Scientist: The target is the head-to-tail stopper from Caudoviricetes. This site mixes exposed hydrophobic side chains with acidic residues and polar loops. How does a minibinder cover the greasy parts without burying polar groups unpartnered?

The target sequence is: MLPSFADSTVLRVRPTWSRDARNNKVPDYGPAVPRVPLPGCHVEPGASLEVMGGVGDRFGGRDSVSIRWTVFAPPGVDVVATDAIELEDGVLYQVNGEPMRFKSPTGALSHVLFTLIDWK

The starting binder is: SRLLDEVRRLGERVARRLERKRGPRYARFFRLALRRAIEAIEREAGEPEEYAAGMRVLIEDARAWLRELQ

Predicted complex (target, then binder):
Amino acid sequence: MLPSFADSTVLRVRPTWSRDARNNKVPDYGPAVPRVPLPGCHVEPGASLEVMGGVGDRFGGRDSVSIRWTVFAPPGVDVVATDAIELEDGVLYQVNGEPMRFKSPTGALSHVLFTLIDWK
Amino acid sequence: SRLLDEVRRLGERVARRLERKRGPRYARFFRLALRRAIEAIEREAGEPEEYAAGMRVLIEDARAWLRELQ
Repeated sequence: MLPSFADSTVLRVRPTWSRDARNNKVPDYGPAVPRVPLPGCHVEPGASLEVMGGVGDRFGGRDSVSIRWTVFAPPGVDVVATDAIELEDGVLYQVNGEPMRFKSPTGALSHVLFTLIDWK
Repeated sequence: SRLLDEVRRLGERVARRLERKRGPRYARFFRLALRRAIEAIEREAGEPEEYAAGMRVLIEDARAWLRELQ
């Protein structure tokens, strides 16, 4: 087991889903949707750890997503790519891609790692 | 320190194998996890023996990785 440096509780918001007038799935992260506390997390500024200049959605990185936070969560935490996370600042962030469920051979480095981007 | 140097040396070997075997995203997250573990040991160890024990745990995990990732 890693020496513990868990210093944050974050709130997971699992959306409810509906369809809009054009039949697109639309998530609802509004105040009626439960905020589930996830204790034991460590949150860091994340932009410096993932350069998005070479990976873009339109022009080879020109409109790259800016990683705001990196979250280190306990093993087994229930977070998926469509969840949102509310941090202690009261701001809601979008989970950026599938969380990495990192299992190390002795358990010393086992974590769930994910990044957060601005809500857009 | 000698133990930290070994952790970093083995960690880089693990990261390179993870990149080949599981891709660059997995290797990047391994490097992040290792960095956090080193920082936690540096912050939390009050005595040299505690620091050394923490670093040896990381060394053992890295060696286990290298055996697993052949």

Colleague: We can compare variants of this binder, which meets the site with its second and third helices. Every structure and effect on binding here is computed by a model, not measured.

Scientist: In the first round, what comes of p.Arg36Asn, p.Ala40Tyr and p.Asp61Phe in the binder?

Colleague: A large predicted loss. Binder Arg36 starts against target His42 and Phe72, hydrogen bonding to the Phe5 backbone, while binder Asp61 hydrogen bonds to target Ser104 and Thr106. Phenylalanine cannot supply those bonds, and tyrosine adds bulk where alanine only grazes target Pro3. The variant cannot be placed reliably, so its new contacts are unknown.

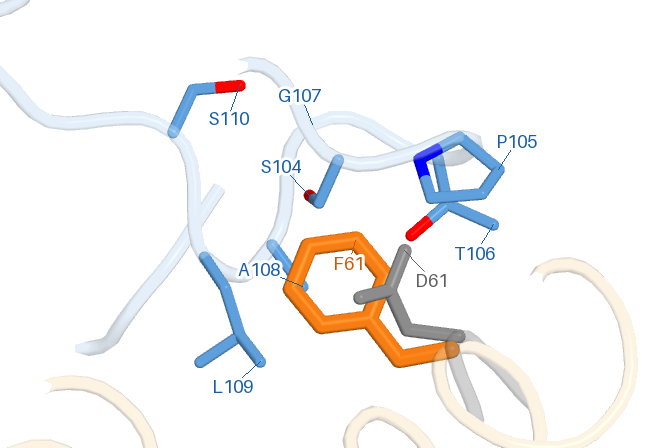
Binder p.Asp61Phe is overlaid on the earlier pose near target Ser104, Pro105 and Thr106, with the old side chain gray, the new one orange and target residues blue. In every panel, a dashed line is a polar contact in that particular model; the text goes by what most predictions agree on, which may be fewer bonds.

Scientist: What about p.Arg25Tyr with p.Arg36Thr, both in the second helix?

Colleague: The ranking hardly moves, so the start remains the working design. Binder residue 25 loses its contact with target Met100 and its hydrogen bond to the Glu98 backbone. Binder Thr36 rests on target Phe5 without reaching His42 or Phe72. Neither arginine seems indispensable in this background.

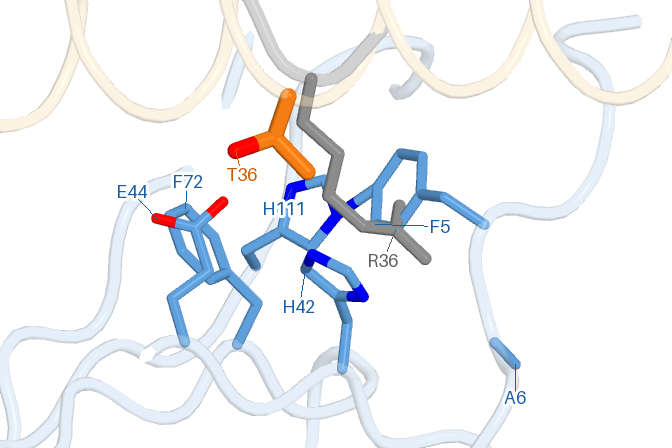
Binder p.Arg36Thr is shown with target Phe5, His42, Glu44 and Phe72.

Scientist: And p.Ala33Phe with p.Asp61His?

Colleague: That ranks far worse, with no dependable placement on the target. Binder Ala33 sits against target Phe102, where a ring may not fit, and histidine may be a poor substitute for aspartate beside the hydroxyls of target Ser104 and Thr106. Either swap could be responsible.

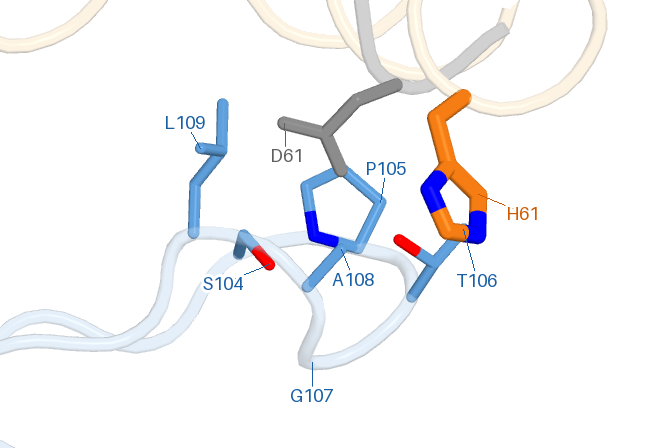
Binder p.Asp61His is shown beside the target loop from Ser104 to Leu109.

Scientist: How do p.Arg28Met and p.Phe29Met fare?

Colleague: They bring a large predicted gain, and both enter the working design. Binder residue 28 gives up its salt bridge to target Glu50, but still lies against it and now reaches Val51 and Leu113. Where binder Phe29 meets target Met100, Leu113 and Thr115, methionine trades Thr115 for Arg101, Phe102 and His111. Flexible, nonpolar chains plausibly follow this surface more closely, though the round cannot divide the credit.

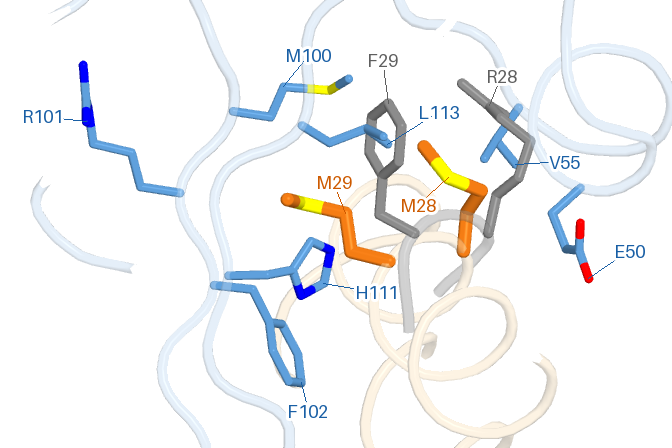
Binder p.Arg28Met and p.Phe29Met are shown among target Glu50, Met100, Phe102, His111 and Leu113.

Scientist: What happens with p.Arg31Asn and p.Glu44Asn?

Colleague: No appreciable change, and neither is kept. Binder residue 31 only brushes target Glu50 either way. Binder residue 44 leaves target Pro3 for a glancing contact with Ser4. Both positions look peripheral.

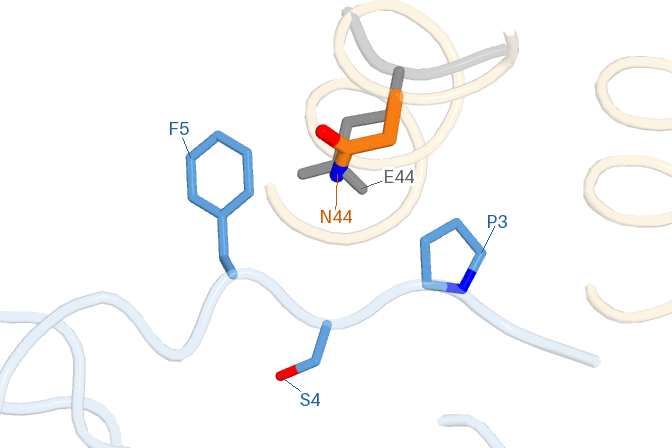
Binder p.Glu44Asn is shown near target Pro3, Ser4 and Phe5.

Scientist: Take p.Tyr26Ser, p.Leu32Ala and p.Glu60Asp. Where do they land?

Colleague: The variant ranks better and becomes the working design. Binder Ala32 keeps leucine's contacts with target Glu50 and Phe72 but drops Leu113. Binder Ser26 loses tyrosine's hydrogen bond to the target Lys103 backbone and most of its contact with Phe102, which binder Leu18 now meets. Binder residue 60 stays at the fringe of target Thr106. Smaller side chains may let the helix settle, but the contacts do not clearly explain the gain.

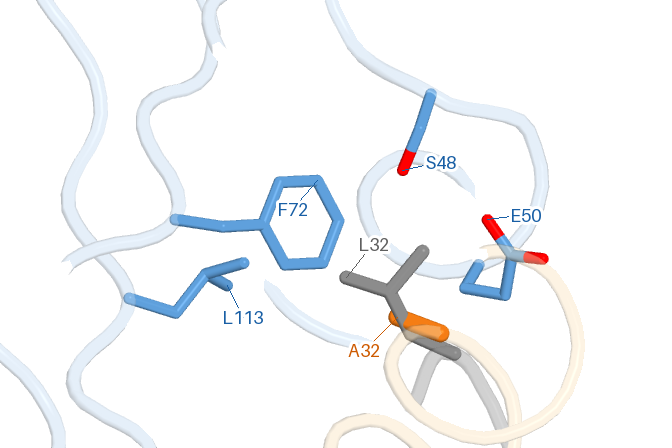
Binder p.Leu32Ala is shown with target Ser48, Glu50, Phe72 and Leu113.

Scientist: What do p.Met28Val and p.Glu44Tyr do?

Colleague: They give a predicted loss. In the working design, binder Met28 spans target Glu50, Val51, Val55, Met100 and Leu113. Valine keeps Glu50 and Val51 and adds Phe59, but misses the rest, so its shorter reach is a likely cause. Binder residue 44 meanwhile moves from target Pro3 to Phe5.

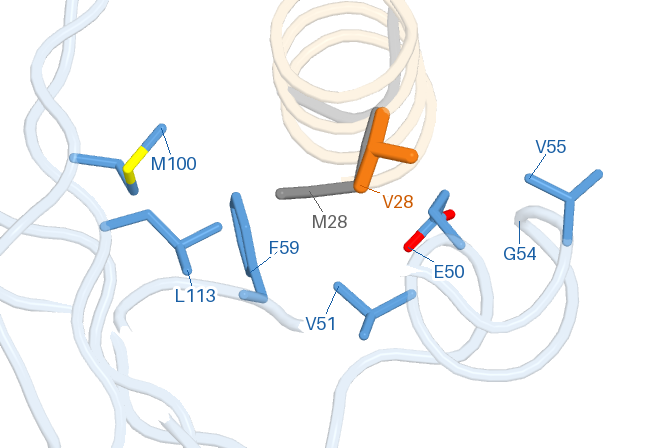
Binder p.Met28Val is shown among target Glu50, Val51, Val55, Phe59, Met100 and Leu113.

Scientist: And the round with p.Arg25Tyr and p.Phe30Leu?

Colleague: It ranks worse. Binder Tyr25 lies against target Phe59 and Met100, just as the arginine does. Binder Phe30 bridges target Phe102 and Leu109, whereas leucine reaches only Phe102, and binder Met28 also loses target Leu113. Thinner hydrophobic coverage probably accounts for the drop.

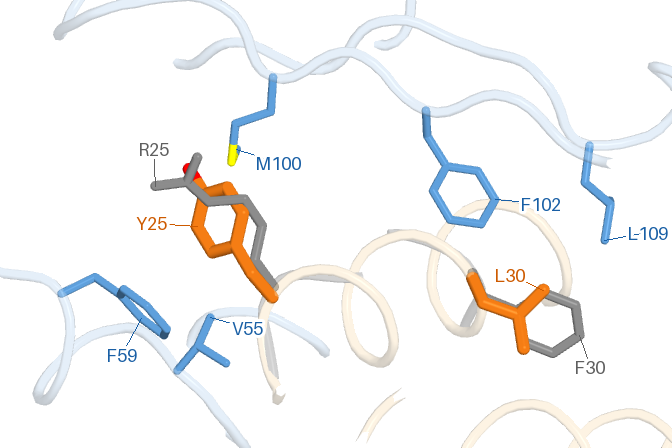
Binder p.Arg25Tyr and p.Phe30Leu are shown with target Phe59, Met100, Phe102 and Leu109.

Scientist: How about p.Arg25Ile, p.Met28Arg and p.Phe30His?

Colleague: Another predicted loss. Binder Ile25 leaves target Phe59 and scarcely reaches Met100. Arginine at binder position 28 retains only target Glu50, and binder His30 keeps target Phe102 but not Leu109. Each swap sheds nonpolar contact, so all could contribute.

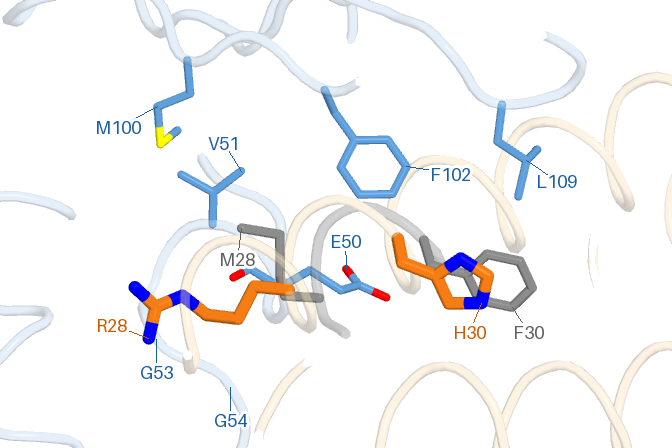
Binder p.Met28Arg and p.Phe30His are shown with target Glu50, Val51, Phe102 and Leu109.

Scientist: What follows from p.Arg25Gln and p.Ser26Ala?

Colleague: Essentially a tie, so the working design stands. Like arginine, binder Gln25 rests on target Phe59 and Met100, suggesting that the charge is unnecessary. Binder residue 26 just skims target Phe102 as either serine or alanine.

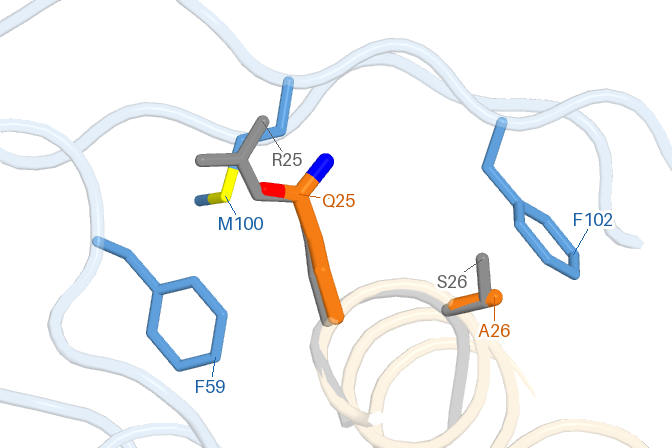
Binder p.Arg25Gln and p.Ser26Ala are shown near target Phe59, Met100 and Phe102.

Scientist: Where do p.Met29Arg and p.Ala64Met rank?

Colleague: Far worse. Binder Arg29 keeps target Met100 and Phe102 and hydrogen bonds to the Arg101 backbone, but loses methionine's contacts with His111 and Leu113. Binder Leu18 and Arg25 lose their packing too. Burying a charge on these strands is probably costly, although binder Met64, which extends from target Pro105 to Thr106, could also crowd the loop.

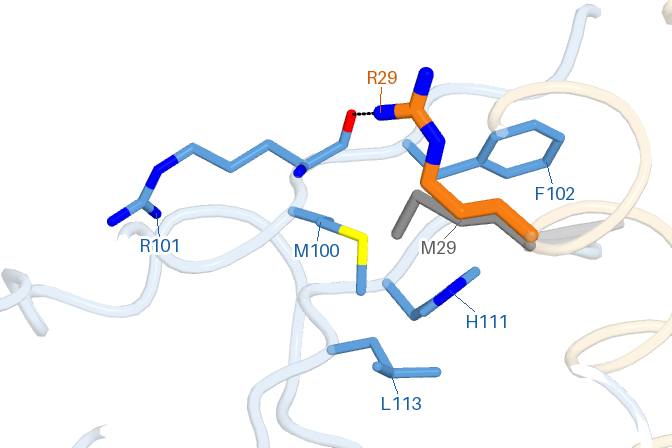
Binder p.Met29Arg is shown among target Met100, Arg101, Phe102, His111 and Leu113.

Scientist: What about p.Ala32Trp, p.Arg35Tyr and p.Glu44His?

Colleague: The prediction is a loss. Binder Arg35 forms salt bridges with target Glu44 and Glu50, while tyrosine finds no lasting partner. Binder Trp32 keeps target Phe72 but exchanges target Glu50 for target Glu44. The binder's own residue 44 stays on target Pro3. Lost charge pairing and added bulk are both plausible causes.

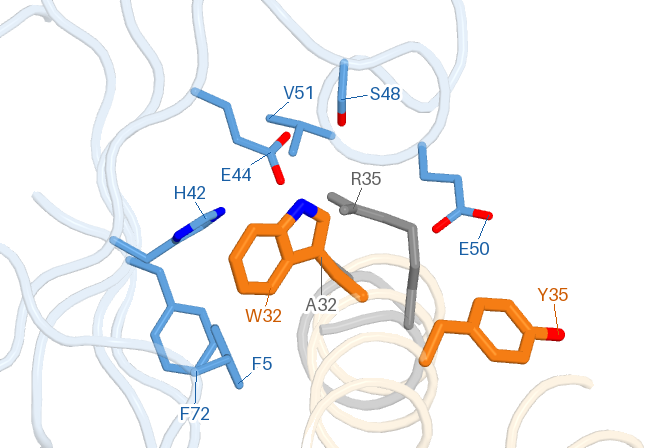
Binder p.Ala32Trp and p.Arg35Tyr are shown with target Glu44, Glu50 and Phe72.

Scientist: And p.Pro24Tyr, p.Ala32Ser and p.Glu44Met?

Colleague: That set ranks worse, despite added contacts. Binder Tyr24 hydrogen bonds to the target Gly53 backbone, where proline has no stable contact, and binder Met44 spreads from target Pro3 to Ser4 and Phe5. Binder Ser32 meets target Glu50 and Phe72 as alanine does. Burying its hydroxyl might carry a cost, but the contacts leave this result unexplained.

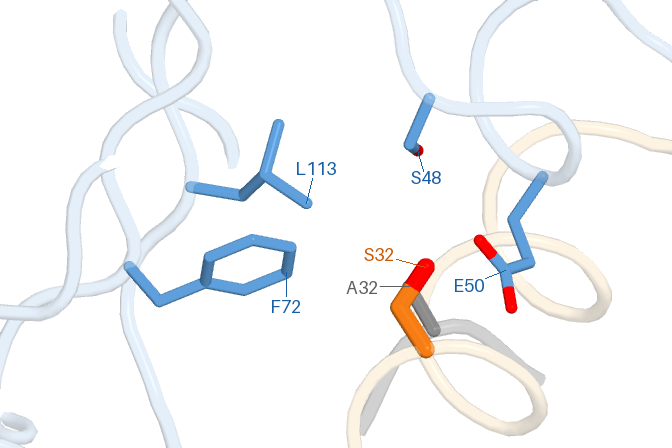
Binder p.Ala32Ser is shown with target Ser48, Glu50, Phe72 and Leu113.

Scientist: How does the round with p.Leu18Tyr, p.Arg35Gly and p.Arg36Glu turn out?

Colleague: It brings a large predicted loss, and the binder sits differently. Glycine removes binder Arg35's salt bridges and may loosen the helix. In the working design, binder Arg36 pairs with target Glu44, hydrogen bonds to His42 and lies against Phe5 and Phe72; glutamate instead meets target Pro3 and hydrogen bonds to Ser4. Binder residue 18, in the first helix, leaves target Phe102 to hydrogen bond with His111. Turning this positive patch negative probably suits the target's acidic residues poorly.

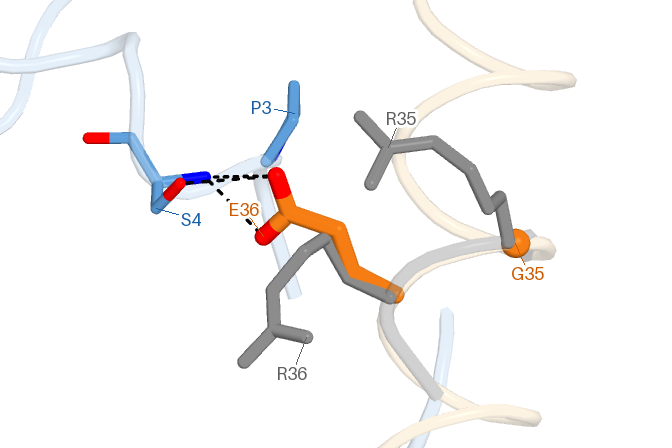
Binder p.Arg36Glu and p.Arg35Gly are shown near target Pro3 and Ser4, with the old binder overlaid on the new pose.

Scientist: What of p.Leu18Phe, p.Arg36Asn and p.Asp61Val?

Colleague: They rank far worse, with a shifted pose. Binder Val61 leaves the loop around target Ser104 and Thr106 for Pro45 and Gly46. Binder Asn36 keeps target Phe5 and hydrogen bonds to the Val43 backbone but has no salt bridge, and binder residue 18 moves from target Phe102 to Trp69. Every round replacing binder Asp61 fares very poorly, which suggests an anchor, although none changes it alone.

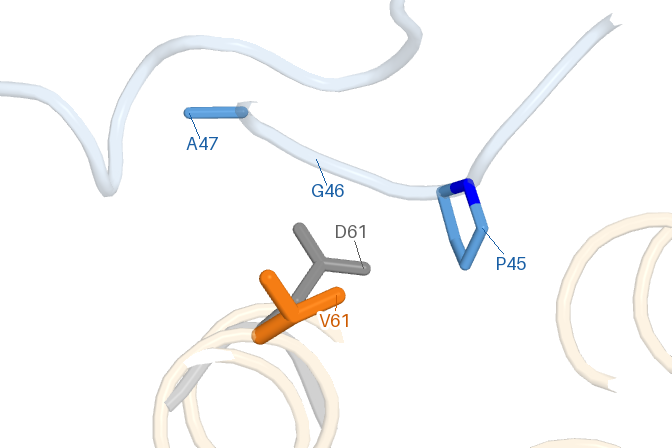
Binder p.Asp61Val is shown near target Pro45, Gly46 and Ala47, with the old binder overlaid on the new pose.

Scientist: What if p.Arg25Ile and p.Glu44Tyr come together?

Colleague: The variant ranks about level and is not kept. Binder Ile25 holds target Met100 but loses Phe59, and binder Tyr44 trades target Pro3 for Phe5. Since this pair is tolerated, the earlier losses involving these swaps more likely come from binder positions 28 and 30.

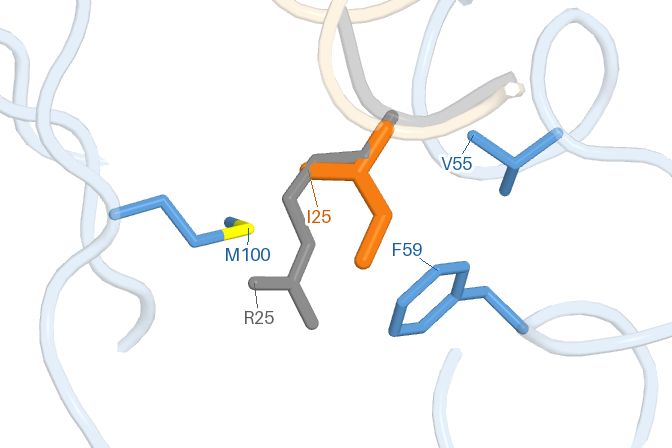
Binder p.Arg25Ile is shown with target Val55, Phe59 and Met100.

Scientist: And p.Ala40Asp with p.Gly54Lys?

Colleague: Neither a predicted gain nor a loss, so the working design is unchanged. Binder residue 40 only grazes target Pro3 in both forms. Binder Gly54 is just within reach of target Leu2, and lysine makes no persistent contact. Both new charges can presumably stay in water.

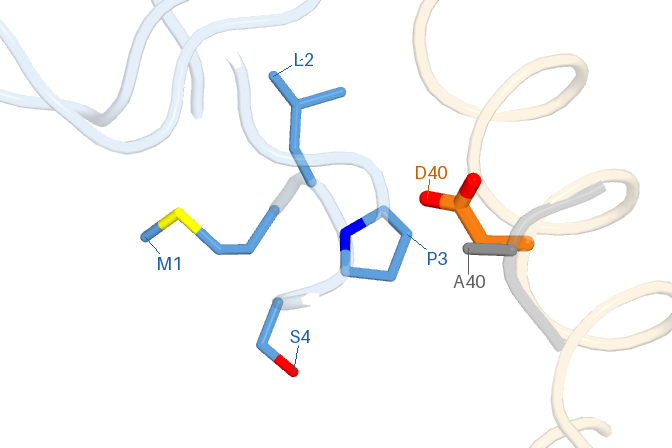
Binder p.Ala40Asp is shown near target Met1, Leu2, Pro3 and Ser4.

Scientist: Which design is best overall?

Colleague: The one carrying p.Tyr26Ser, p.Arg28Met, p.Phe29Met, p.Leu32Ala and p.Glu60Asp. It ranks far better than the start, and its interface is predicted with confidence.

Its sequence is: SRLLDEVRRLGERVARRLERKRGPRSAMMFRAALRRAIEAIEREAGEPEEYAAGMRVLIDDARAWLRELQ

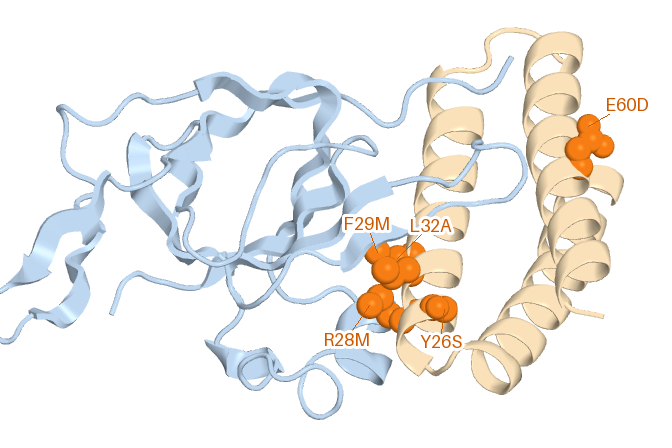
The whole final complex is shown with the target pale blue, the binder pale orange and side chains that differ from the start as orange spheres.

Scientist: So what does this target want from a binder?

Colleague: The predictions favor a hydrophobic center on the second helix. That means long, flexible, nonpolar side chains at binder positions 28 and 29, over target Val51, Met100, Phe102 and Leu113, with phenylalanine at binder position 30 reaching target Leu109 and a small alanine at binder position 32 against target Phe72. Around that center, they favor binder Asp61 hydrogen bonding to target Ser104 and Thr106, and binder Arg35 and Arg36 facing the acidic patch of target Glu44 and Glu50, though threonine at binder position 36 is tolerated in the starting background.

Binder positions 25, 31, 44 and 54 appear more forgiving. The predictions disfavor charge in the hydrophobic center, shorter side chains at binder positions 28 and 30, added bulk at 32 or 33, an acid at 36 and replacement of Asp61. Because the swaps come in groups, each of these preferences remains an inference.